An arginine lying beside a patch of isoleucines and leucines is the most distinctive residue of this site, which is built mostly from strands. The target is a BclA C-terminal domain-containing protein from Thermoactinomycetaceae, and the binder is a nanobody.

Target sequence, possibly a single domain of the protein: MSPAVSADVFRSNSKRFLPNQTLTFTTVGNRQGVRVNRNRAGEINALITTRPGTYQIDWIVQSISSSPVVVELNINRGAIAYRYAEDKNDIDQLIGLNFVKLRKGSIIRLINRGQRALTVTAQAPGTIRSLLRIHRL

Starting nanobody: QVQLVESGGGLVQAGGSLRLSCAASGITSRIQAMGWYRQAPGKERELVAGIDRKGRVLYYADSVKGRFTISRDNAKNTVYLQMNSLKPEDTAVYYCAALVLLRGLDTYWGQGTQVTVSS

Here is the predicted structure of the unmutated complex.
């Protein structure tokens, strides 16, 4: 029986990310067989695979969408997919769904590729404002 | 808990059309997105199309762009996949999936519906 390989990381507070900045997370939820990379401030900026295989990669970003928001799922240095929200003066939720074949040591990040700062936030206190999950099949 | 029931599969001639349905029940207020995946014999499961809770399209596979359309009826908690101009390579079991946010993010799967496209 192969050990489970999965991780989810999430952000429970608000934060602004400049264009081309990597989205970071505050909290590791579940983690088994996946490495987490942290920046100098201790925030999670990447997930790193320890096993090759096909991974389900899903993510959610809640943001103020008063201008177009573009989030890139970035694997190593290559873009896998882009997502955007319409202009609204309200909080909106962007979602990415992906199945991706990955090698061991693949580095998985979310990046703001919009032309303006992306503010990860939510209406209700204490709610998850963004989340990145990977699960090896 | 979320349950997904697919319907609408079957046998169709190349060039024909089918419409798949996926009805969701249970804690549907926690569903963030739904999608269609397919798996042909001997192949890996692949994402075909995805849609969020507001009806915005999240994804189409390149192989189905212009031929397949994902949509949803929020009142019925039902997602559809309209498949036009079907080709033999579209033959697969089609699975509905729902992305559910509870304490973390989980994916729920339907049991699948067979689509067979004859030449």
């Amino acid at each position: 029986m192969s050990p489970a390989v999965s991780a989810d990381v999430f952000r429970s507070n608000s934060k602004r990310f400049l264009p081309n900045q990597t989205l970071t997370f505050t909290t590791v939820g579940n983690r088994q067989g996946v490495r987490v990379n942290r920046n100098r401030a201790g925030e999670i900026n990447a997930l790193i695979t320890t096993r090759p295989g096909t991974y389900q990669i899903d993510w959610i970003v809640q943001s103020i969408s008063s201008s177009p928001v573009v989030v890139e799922l970035n694997i190593n240095r290559g873009a896998i997919a882009y997502r955007y929200a319409e202009d609204k003066n309200d909080i909106d939720q962007l979602i990415g769904l992906n199945f991706v074949k990955l090698r061991k040591g693949s580095i998985i990040r979310l990046i703001n590729r919009g032309q303006r700062a992306l503010t990860v936030t939510a209406q209700a206190p204490g709610t998850i404002r963004s989340l990145l999950r990977i699960h090896r099949l | 808990q979320v349950q997904l029931v697919e319907s609408g599969g079957g046998l169709v001639q190349a060039g024909g059309s089918l419409r798949l349905s996926c009805a969701a029940s249970g804690i549907t207020s926690r569903i963030q997105a739904m999608g269609w995946y397919r798996q042909a014999p001997g192949k890996e499961r692949e994402l075909v199309a995805g849609i969020d809770r507001k009806g915005r399209v999240l994804y189409y596979a390149d192989s189905v762009k212009g031929r397949f359309t994902i949509s949803r009826d929020n009142a019925k908690n039902t997602v559809y996949l309209q498949m036009n101009s079907l080709k033999p390579e579209d033959t697969a079991v089609y699975y509905c999936a729902a992305l559910v946010l509870l304490r973390g993010l989980d994916t729920y799967w339907g049991q699948g519906t067979q689509v067979t496209v004859s030449s």

Every structure and binding outcome here is computed, not measured. Numbering runs sequentially along each chain, with no antibody scheme.

At the start, the binder's CDR3 meets that arginine, target R133, through L105 and T107. Binder A33, L47, L58 and L99 cover target I95 and L97, while K54 and R56 in CDR2 pair with target D92. Each variant is made from the best design so far, the incumbent, and compared with it.

The first variant carries L101F, G104A and T107I in CDR3, which are predicted to make the nanobody bind far worse. Binder T107 donated or accepted a hydrogen bond at target R133, L101 grazed target I60 and L131, and G104 had no steady partner. The variant has no reliable pose, but isoleucine cannot keep threonine's side-chain hydrogen bond, which may contribute.

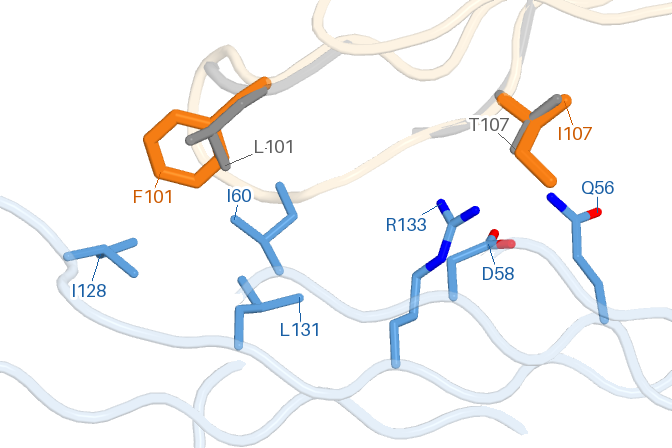
L101F and T107I laid onto the earlier pose near target I60, L131 and R133, with old side chains gray, new ones orange and target residues blue. The close-ups each come from a single predicted structure, whose polar contacts are dashed; the text goes by what most predictions agree on, which may be fewer bonds.

Under R56N, R103L and L105D, the interface is expected to become far weaker. Binder R56 paired with target D92, R103 skimmed target I128, and L105 lay against target D58, I60, L131 and R133. No dependable pose emerges. Plausibly, asparagine gives up a salt bridge while aspartate brings a negative charge to a greasy patch beside another aspartate.

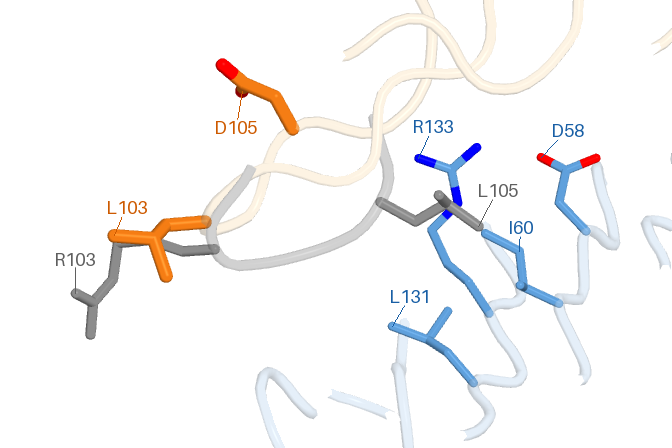
L105D and R103L laid onto the earlier pose, with target D58, I60, L131 and R133.

Y59W, L99G and L101F together are likely a large setback. Binder Y59 and L101 made only glancing contacts, whereas L99 rested on target D58 and L97. Glycine would remove that packing and could loosen CDR3, though the model cannot place this variant with confidence.

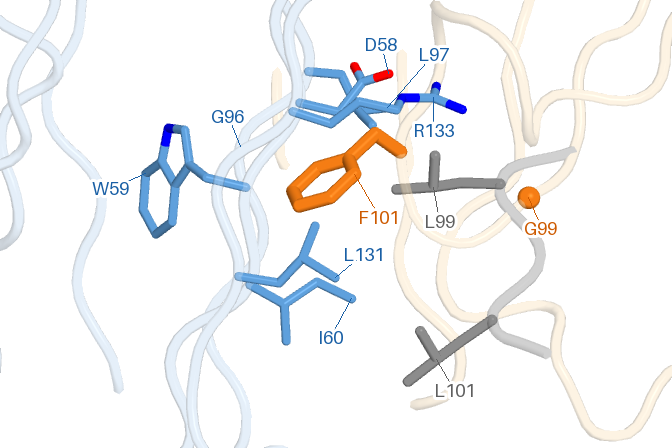
L101F and L99G laid onto the earlier pose, with target D58, I60, L97 and L131.

M34I, G50F and L58D are predicted to make binding much worse. In CDR2, L58 covered target I95 and L97 and hydrogen-bonded through its backbone to target R83. Binder G50 just reached target L97, and M34 had no stable contact. Without a trustworthy pose, I can only infer that aspartate suits this hydrophobic surface poorly and that phenylalanine may crowd it.

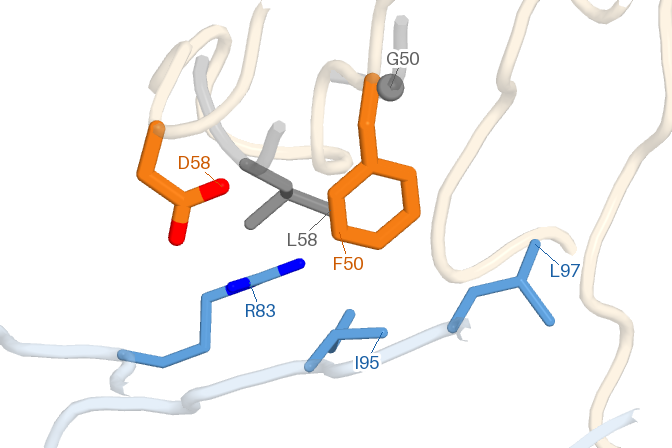
L58D and G50F beside target R83, I95 and L97.

With T28I, V57P and D106N, the modelled interface becomes weaker. Binder positions 28 and 57 have no steady target contact before or after, and position 106 loses a faint touch on target R133. The contacts explain little here, although losing a negative charge near arginine or constraining CDR2 with proline could matter.

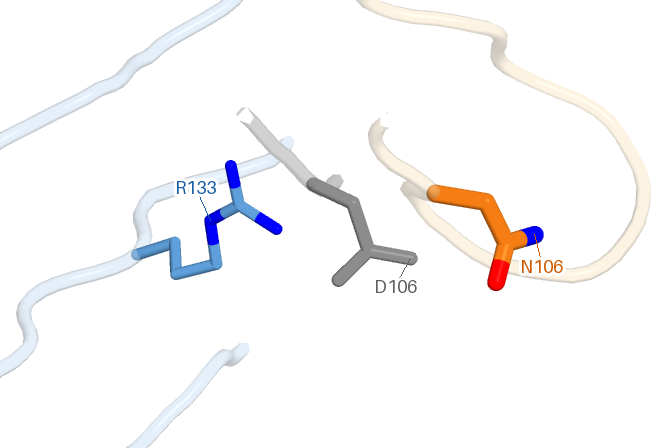
D106N beside target R133.

Q32K, K54R and D106N are likely a major setback. Q32 in CDR1 sat on target I60 and hydrogen-bonded to target Q93, while binder K54 paired with target D92 and D106 brushed target R133. A charged lysine against isoleucine may be costly, but there is no reliable pose to separate the edits.

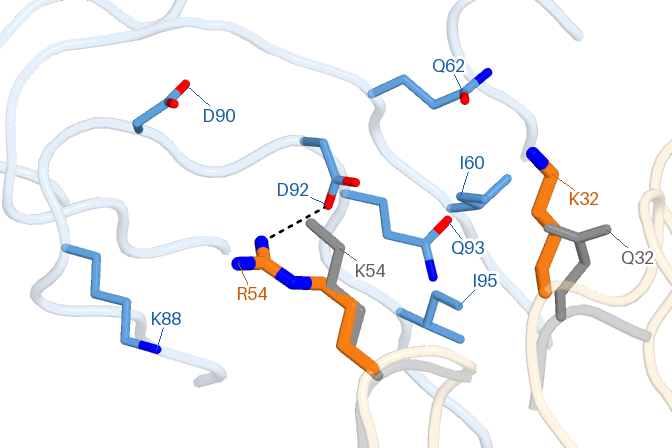
Q32K and K54R with target I60, K88, D92 and Q93.

A33F, Y59Q and T107Q are expected to make the nanobody bind far worse. Binder A33 fitted against target I95, Y59 grazed target R83, and T107 bonded to target R133. The new pose is uncertain. Phenylalanine may be too large for the alanine's space, and glutamine may overshoot the threonine's hydrogen bond.

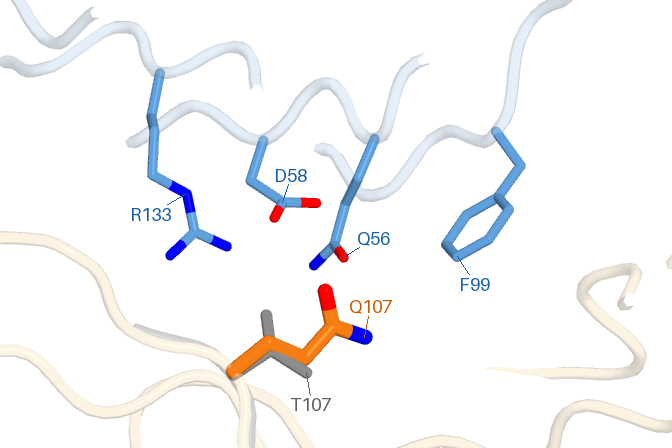
T107Q laid onto the earlier pose, with target Q56, D58, F99 and R133.

Under Y59L, L99Y and T107V, the predicted interface becomes much weaker. Valine resembles binder T107 in shape but has no hydroxyl for target R133, and tyrosine may not fit where L99 met target D58 and L97. Binder Y59 had little contact to lose. These are inferences, since no convincing pose is found.

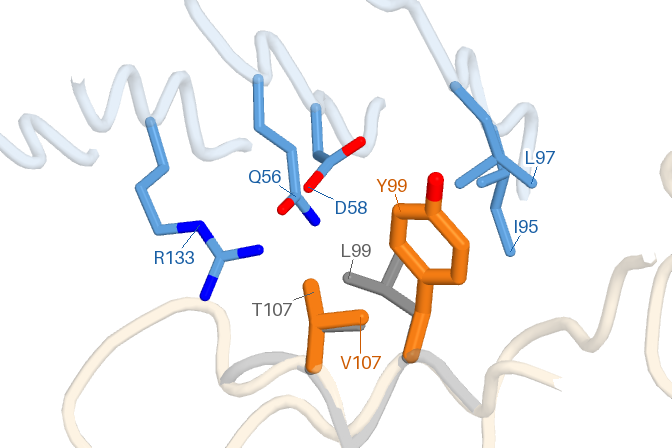
L99Y and T107V laid onto the earlier pose, with target D58, L97 and R133.

L101F, L105W and T107N are likely a large step back. Binder F101 settles on target I60 and I128, and W105 spreads to target I95 and L97. However, position 105 leaves target L131, and both its backbone hydrogen bond and that of position 107 to target R133 disappear. Extra hydrophobic contact apparently does not make up for those losses.

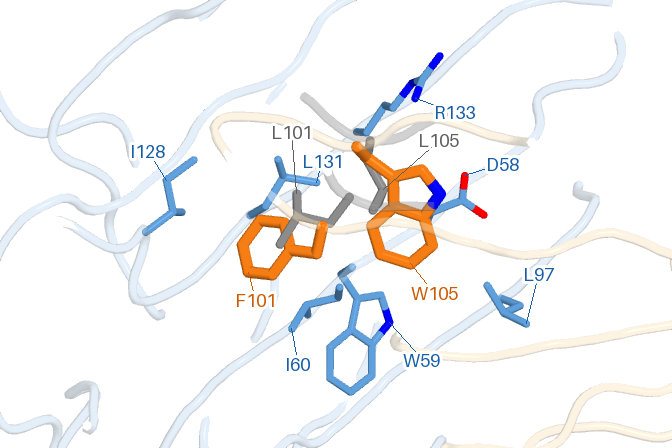
L105W and L101F among target I60, L97, I128, L131 and R133.

K54R, L102G and D106Y are predicted to make the nanobody bind better. Binder K54 paired with target D92 but sat near the like charge of target K88, whereas R54 forms salt bridges with both target D90 and D92. Binder G102 grazes target I128, and Y106 still only brushes target R133.

Elsewhere, binder R53 gains a salt bridge to target D92, Y37 shifts from target F99 to Q56, and binder E46 takes over on F99. The hydrogen bonds from binder R56 to target Q93 and from L58 to target R83 are lost. Better charge pairing may help, but no edit is isolated. All three carry forward in the new incumbent.

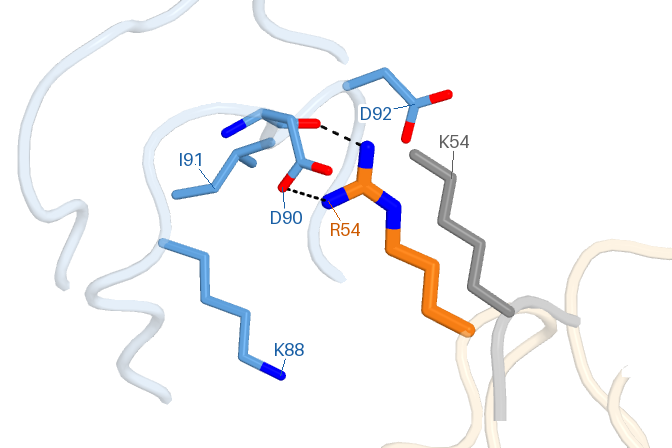
K54R with target K88, D90, I91 and D92.

Under R54E, Y59S and L105F, the interface is computed to become far weaker. Glutamate would face target D90 and D92 with their own charge. Serine removes the binder ring that now lies on target L97 and F99, and phenylalanine may disturb the leucine's fit at target L131 and R133. No firm pose is available to check these ideas.

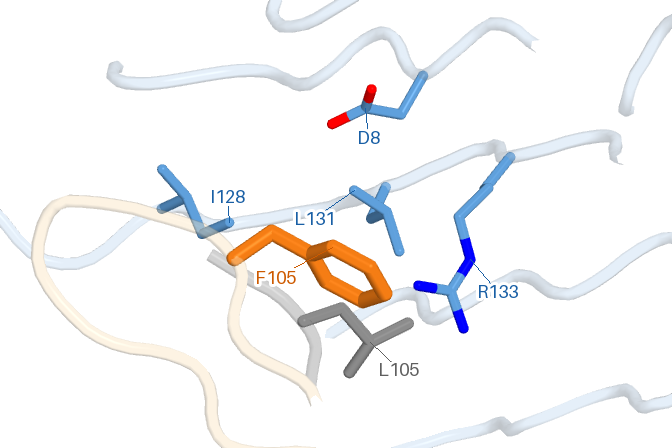
L105F with target D8, I128, L131 and R133.

R54N, R103Y and G104Y are likely a severe setback. Binder Y104 gains a hydrogen bond to target D8 and packing against target D8, F10 and L131, while Y103 only skims the surface. Binder N54 loses the arginine's salt bridges, R53 loses its own, and E46 leaves target F99. The lost charge pairing may outweigh the new patch.

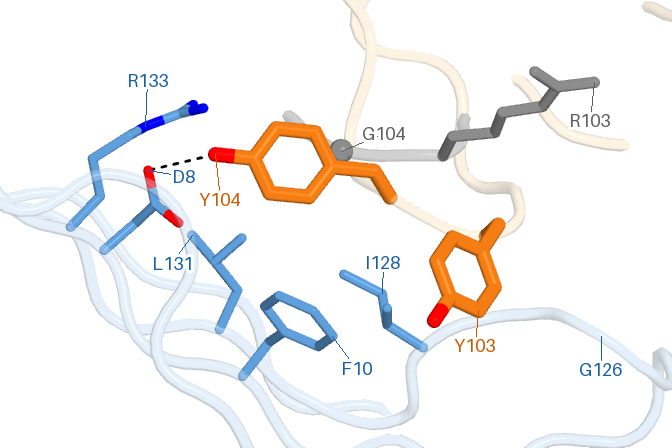
G104Y and R103Y with target D8, F10, G126, I128 and L131.

R30S, R54K and Y106N are predicted to make binding far worse. Binder K54 keeps target D92 but loses D90, position 30 stays out of contact, and N106 still grazes target R133. Binder R56 regains target Q93 and L101 gains target I60, but Y37 and E46 let go of target Q56 and F99. That loosening of the framework may matter, though the local contacts do not show its cause.

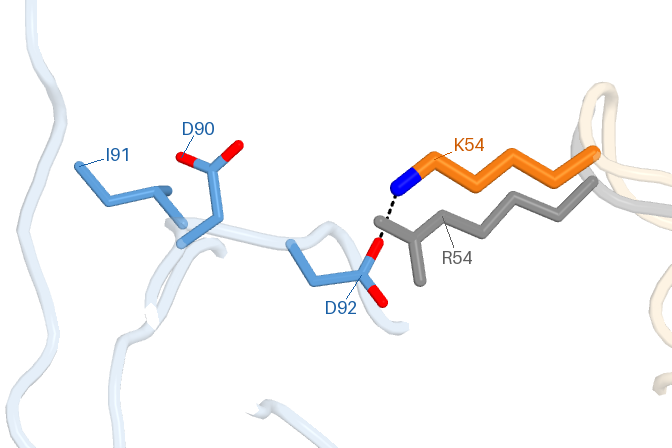
R54K with target D90, I91 and D92.

With G50I, R53K and L105I, the modelled interface becomes weaker. Binder I105 keeps target L131 but loses both packing and the backbone hydrogen bond at target R133, suggesting that even a leucine isomer fits differently. Binder K53 rests on target Q93 instead of pairing with D92, and I50 still hardly reaches target L97. The binder's Y37 and E46 contacts also go.

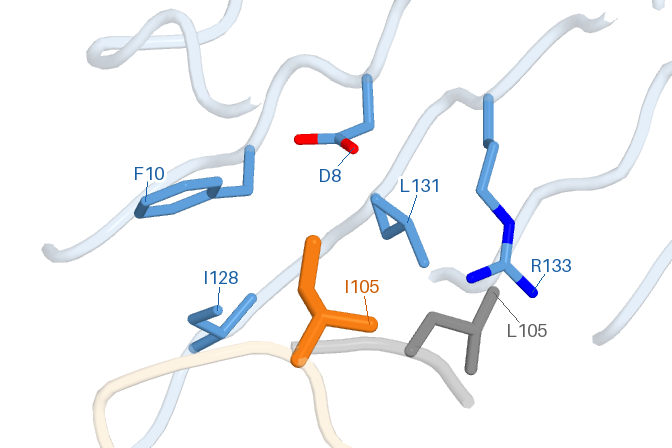
L105I with target F10, I128, L131 and R133.

R53L, R54H and L105W are likely a large setback. The binder gives up two arginines that paired with the target's aspartates, along with the leucine seated on target L131 and R133. Either loss could be responsible, and the variant cannot be placed reliably.

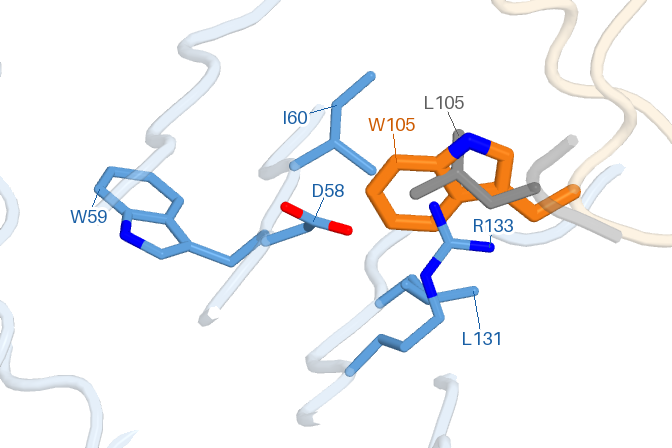
L105W with target D58, I60, L131 and R133.

V57P, Y106N and T107S are expected to make the nanobody bind much worse. Binder V57 had no steady partner, while Y106 brushed target R133 and T107 hydrogen-bonded to it. Serine keeps a hydroxyl, so the old contacts do not readily explain the drop, and the new pose is unresolved. Altered loop shape is one possibility.

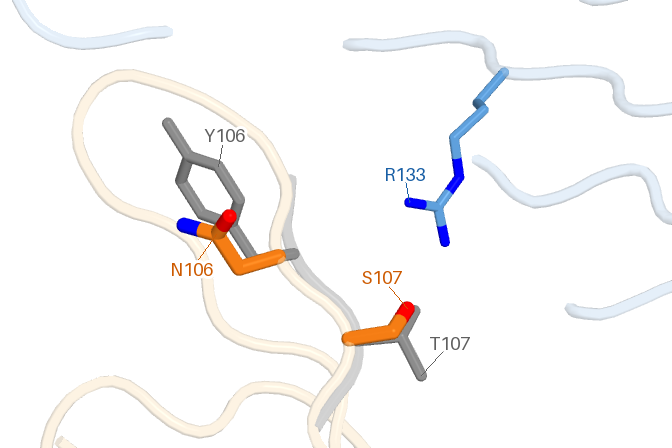
T107S and Y106N laid onto the earlier pose beside target R133.

Under R53S, R54K and V57I, the predicted interface becomes stronger. Binder S53 drops the salt bridge to target D92, K54 holds D92 without D90, and I57 has no steady contact. Binder R56 loses a salt bridge to target E86 but recovers the backbone of target Q93, while A33 and L101 gain packing on target I95 and I60, respectively. A less crowded cluster of positive charges may let the binder sit better on the strands. R54K also appeared in a much poorer variant, so it cannot simply take the credit. This becomes the incumbent, with all three edits kept.

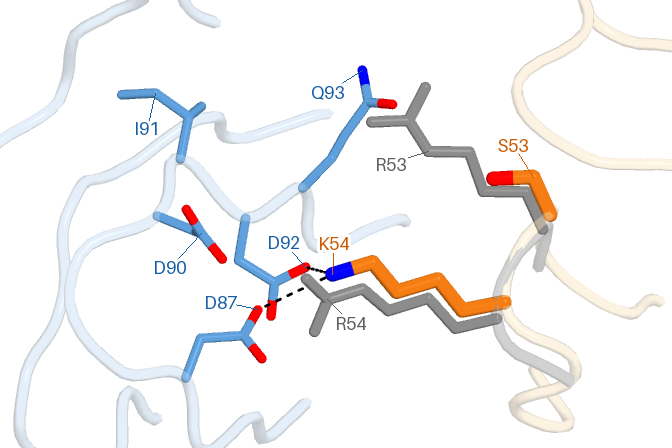
R54K and R53S with target D90, D92 and Q93.

D52S, R56G and Y106N are likely a major setback. Binder D52 and Y106 only brushed target I95 and R133, but R56 held both target D92 and the backbone of Q93. Glycine cannot replace that side chain, making it the natural suspect, although no dependable pose confirms this.

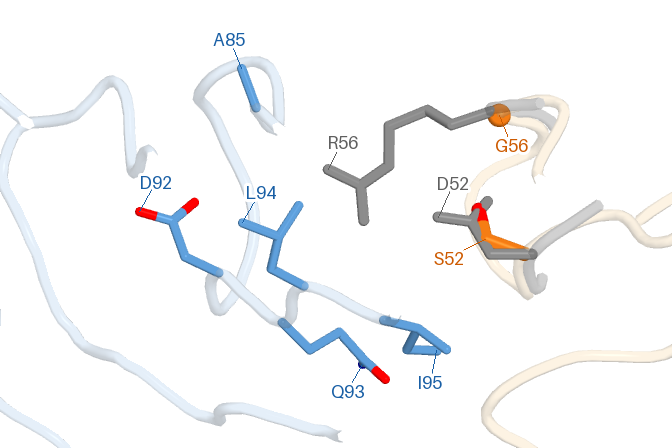
R56G and D52S with target D92, Q93 and I95.

The best design overall is the incumbent carrying R53S, V57I, L102G and D106Y, with position 54 back at lysine. It is predicted to bind far better than the start, and its interface is modelled with confidence.

Final sequence: QVQLVESGGGLVQAGGSLRLSCAASGITSRIQAMGWYRQAPGKERELVAGIDSKGRILYYADSVKGRFTISRDNAKNTVYLQMNSLKPEDTAVYYCAALVLGRGLYTYWGQGTQVTVSS

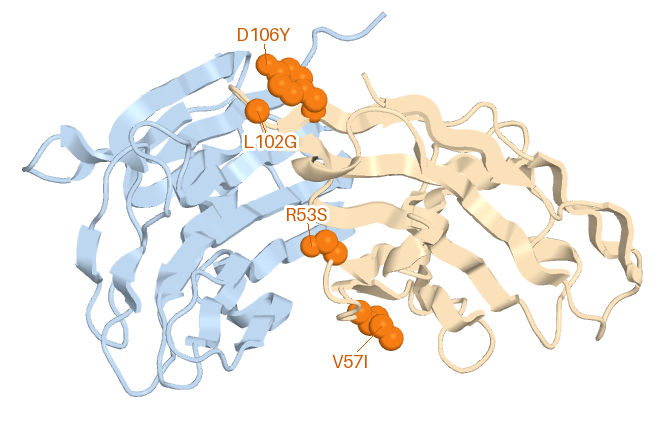
The whole final complex, with the target pale blue, the binder pale orange and side chains that differ from the start as orange spheres.

The predictions favor a binder that covers the target's hydrophobic strands with modest side chains and secures the edges with polar contacts. In the middle, that means small A33 on target I95, leucines at binder 47 and 58 over target L97, and L101 on target I60 and I128. Binder Q32 spans target I60 and Q93. Binder Y59 and the framework's Y37, E44 and E46 extend the footprint across target Q56, N98, F99 and L137.

At one edge, the models favor positive side chains at binder 54 and 56 facing target D92. Lysine or arginine can serve at 54, and the charge at 53 appears dispensable. At the other edge, they favor L105 and T107 holding target R133. Tyrosine at binder 106 accompanies both improved designs, though its light contact does not explain why.

Because edits always came in groups, the warnings are tentative. The predictions argue against acidic residues at binder 54, 58 or 105, stripping the side chain from 56 or 99, and adding aromatic bulk at the expense of the bonds to target D92 and R133.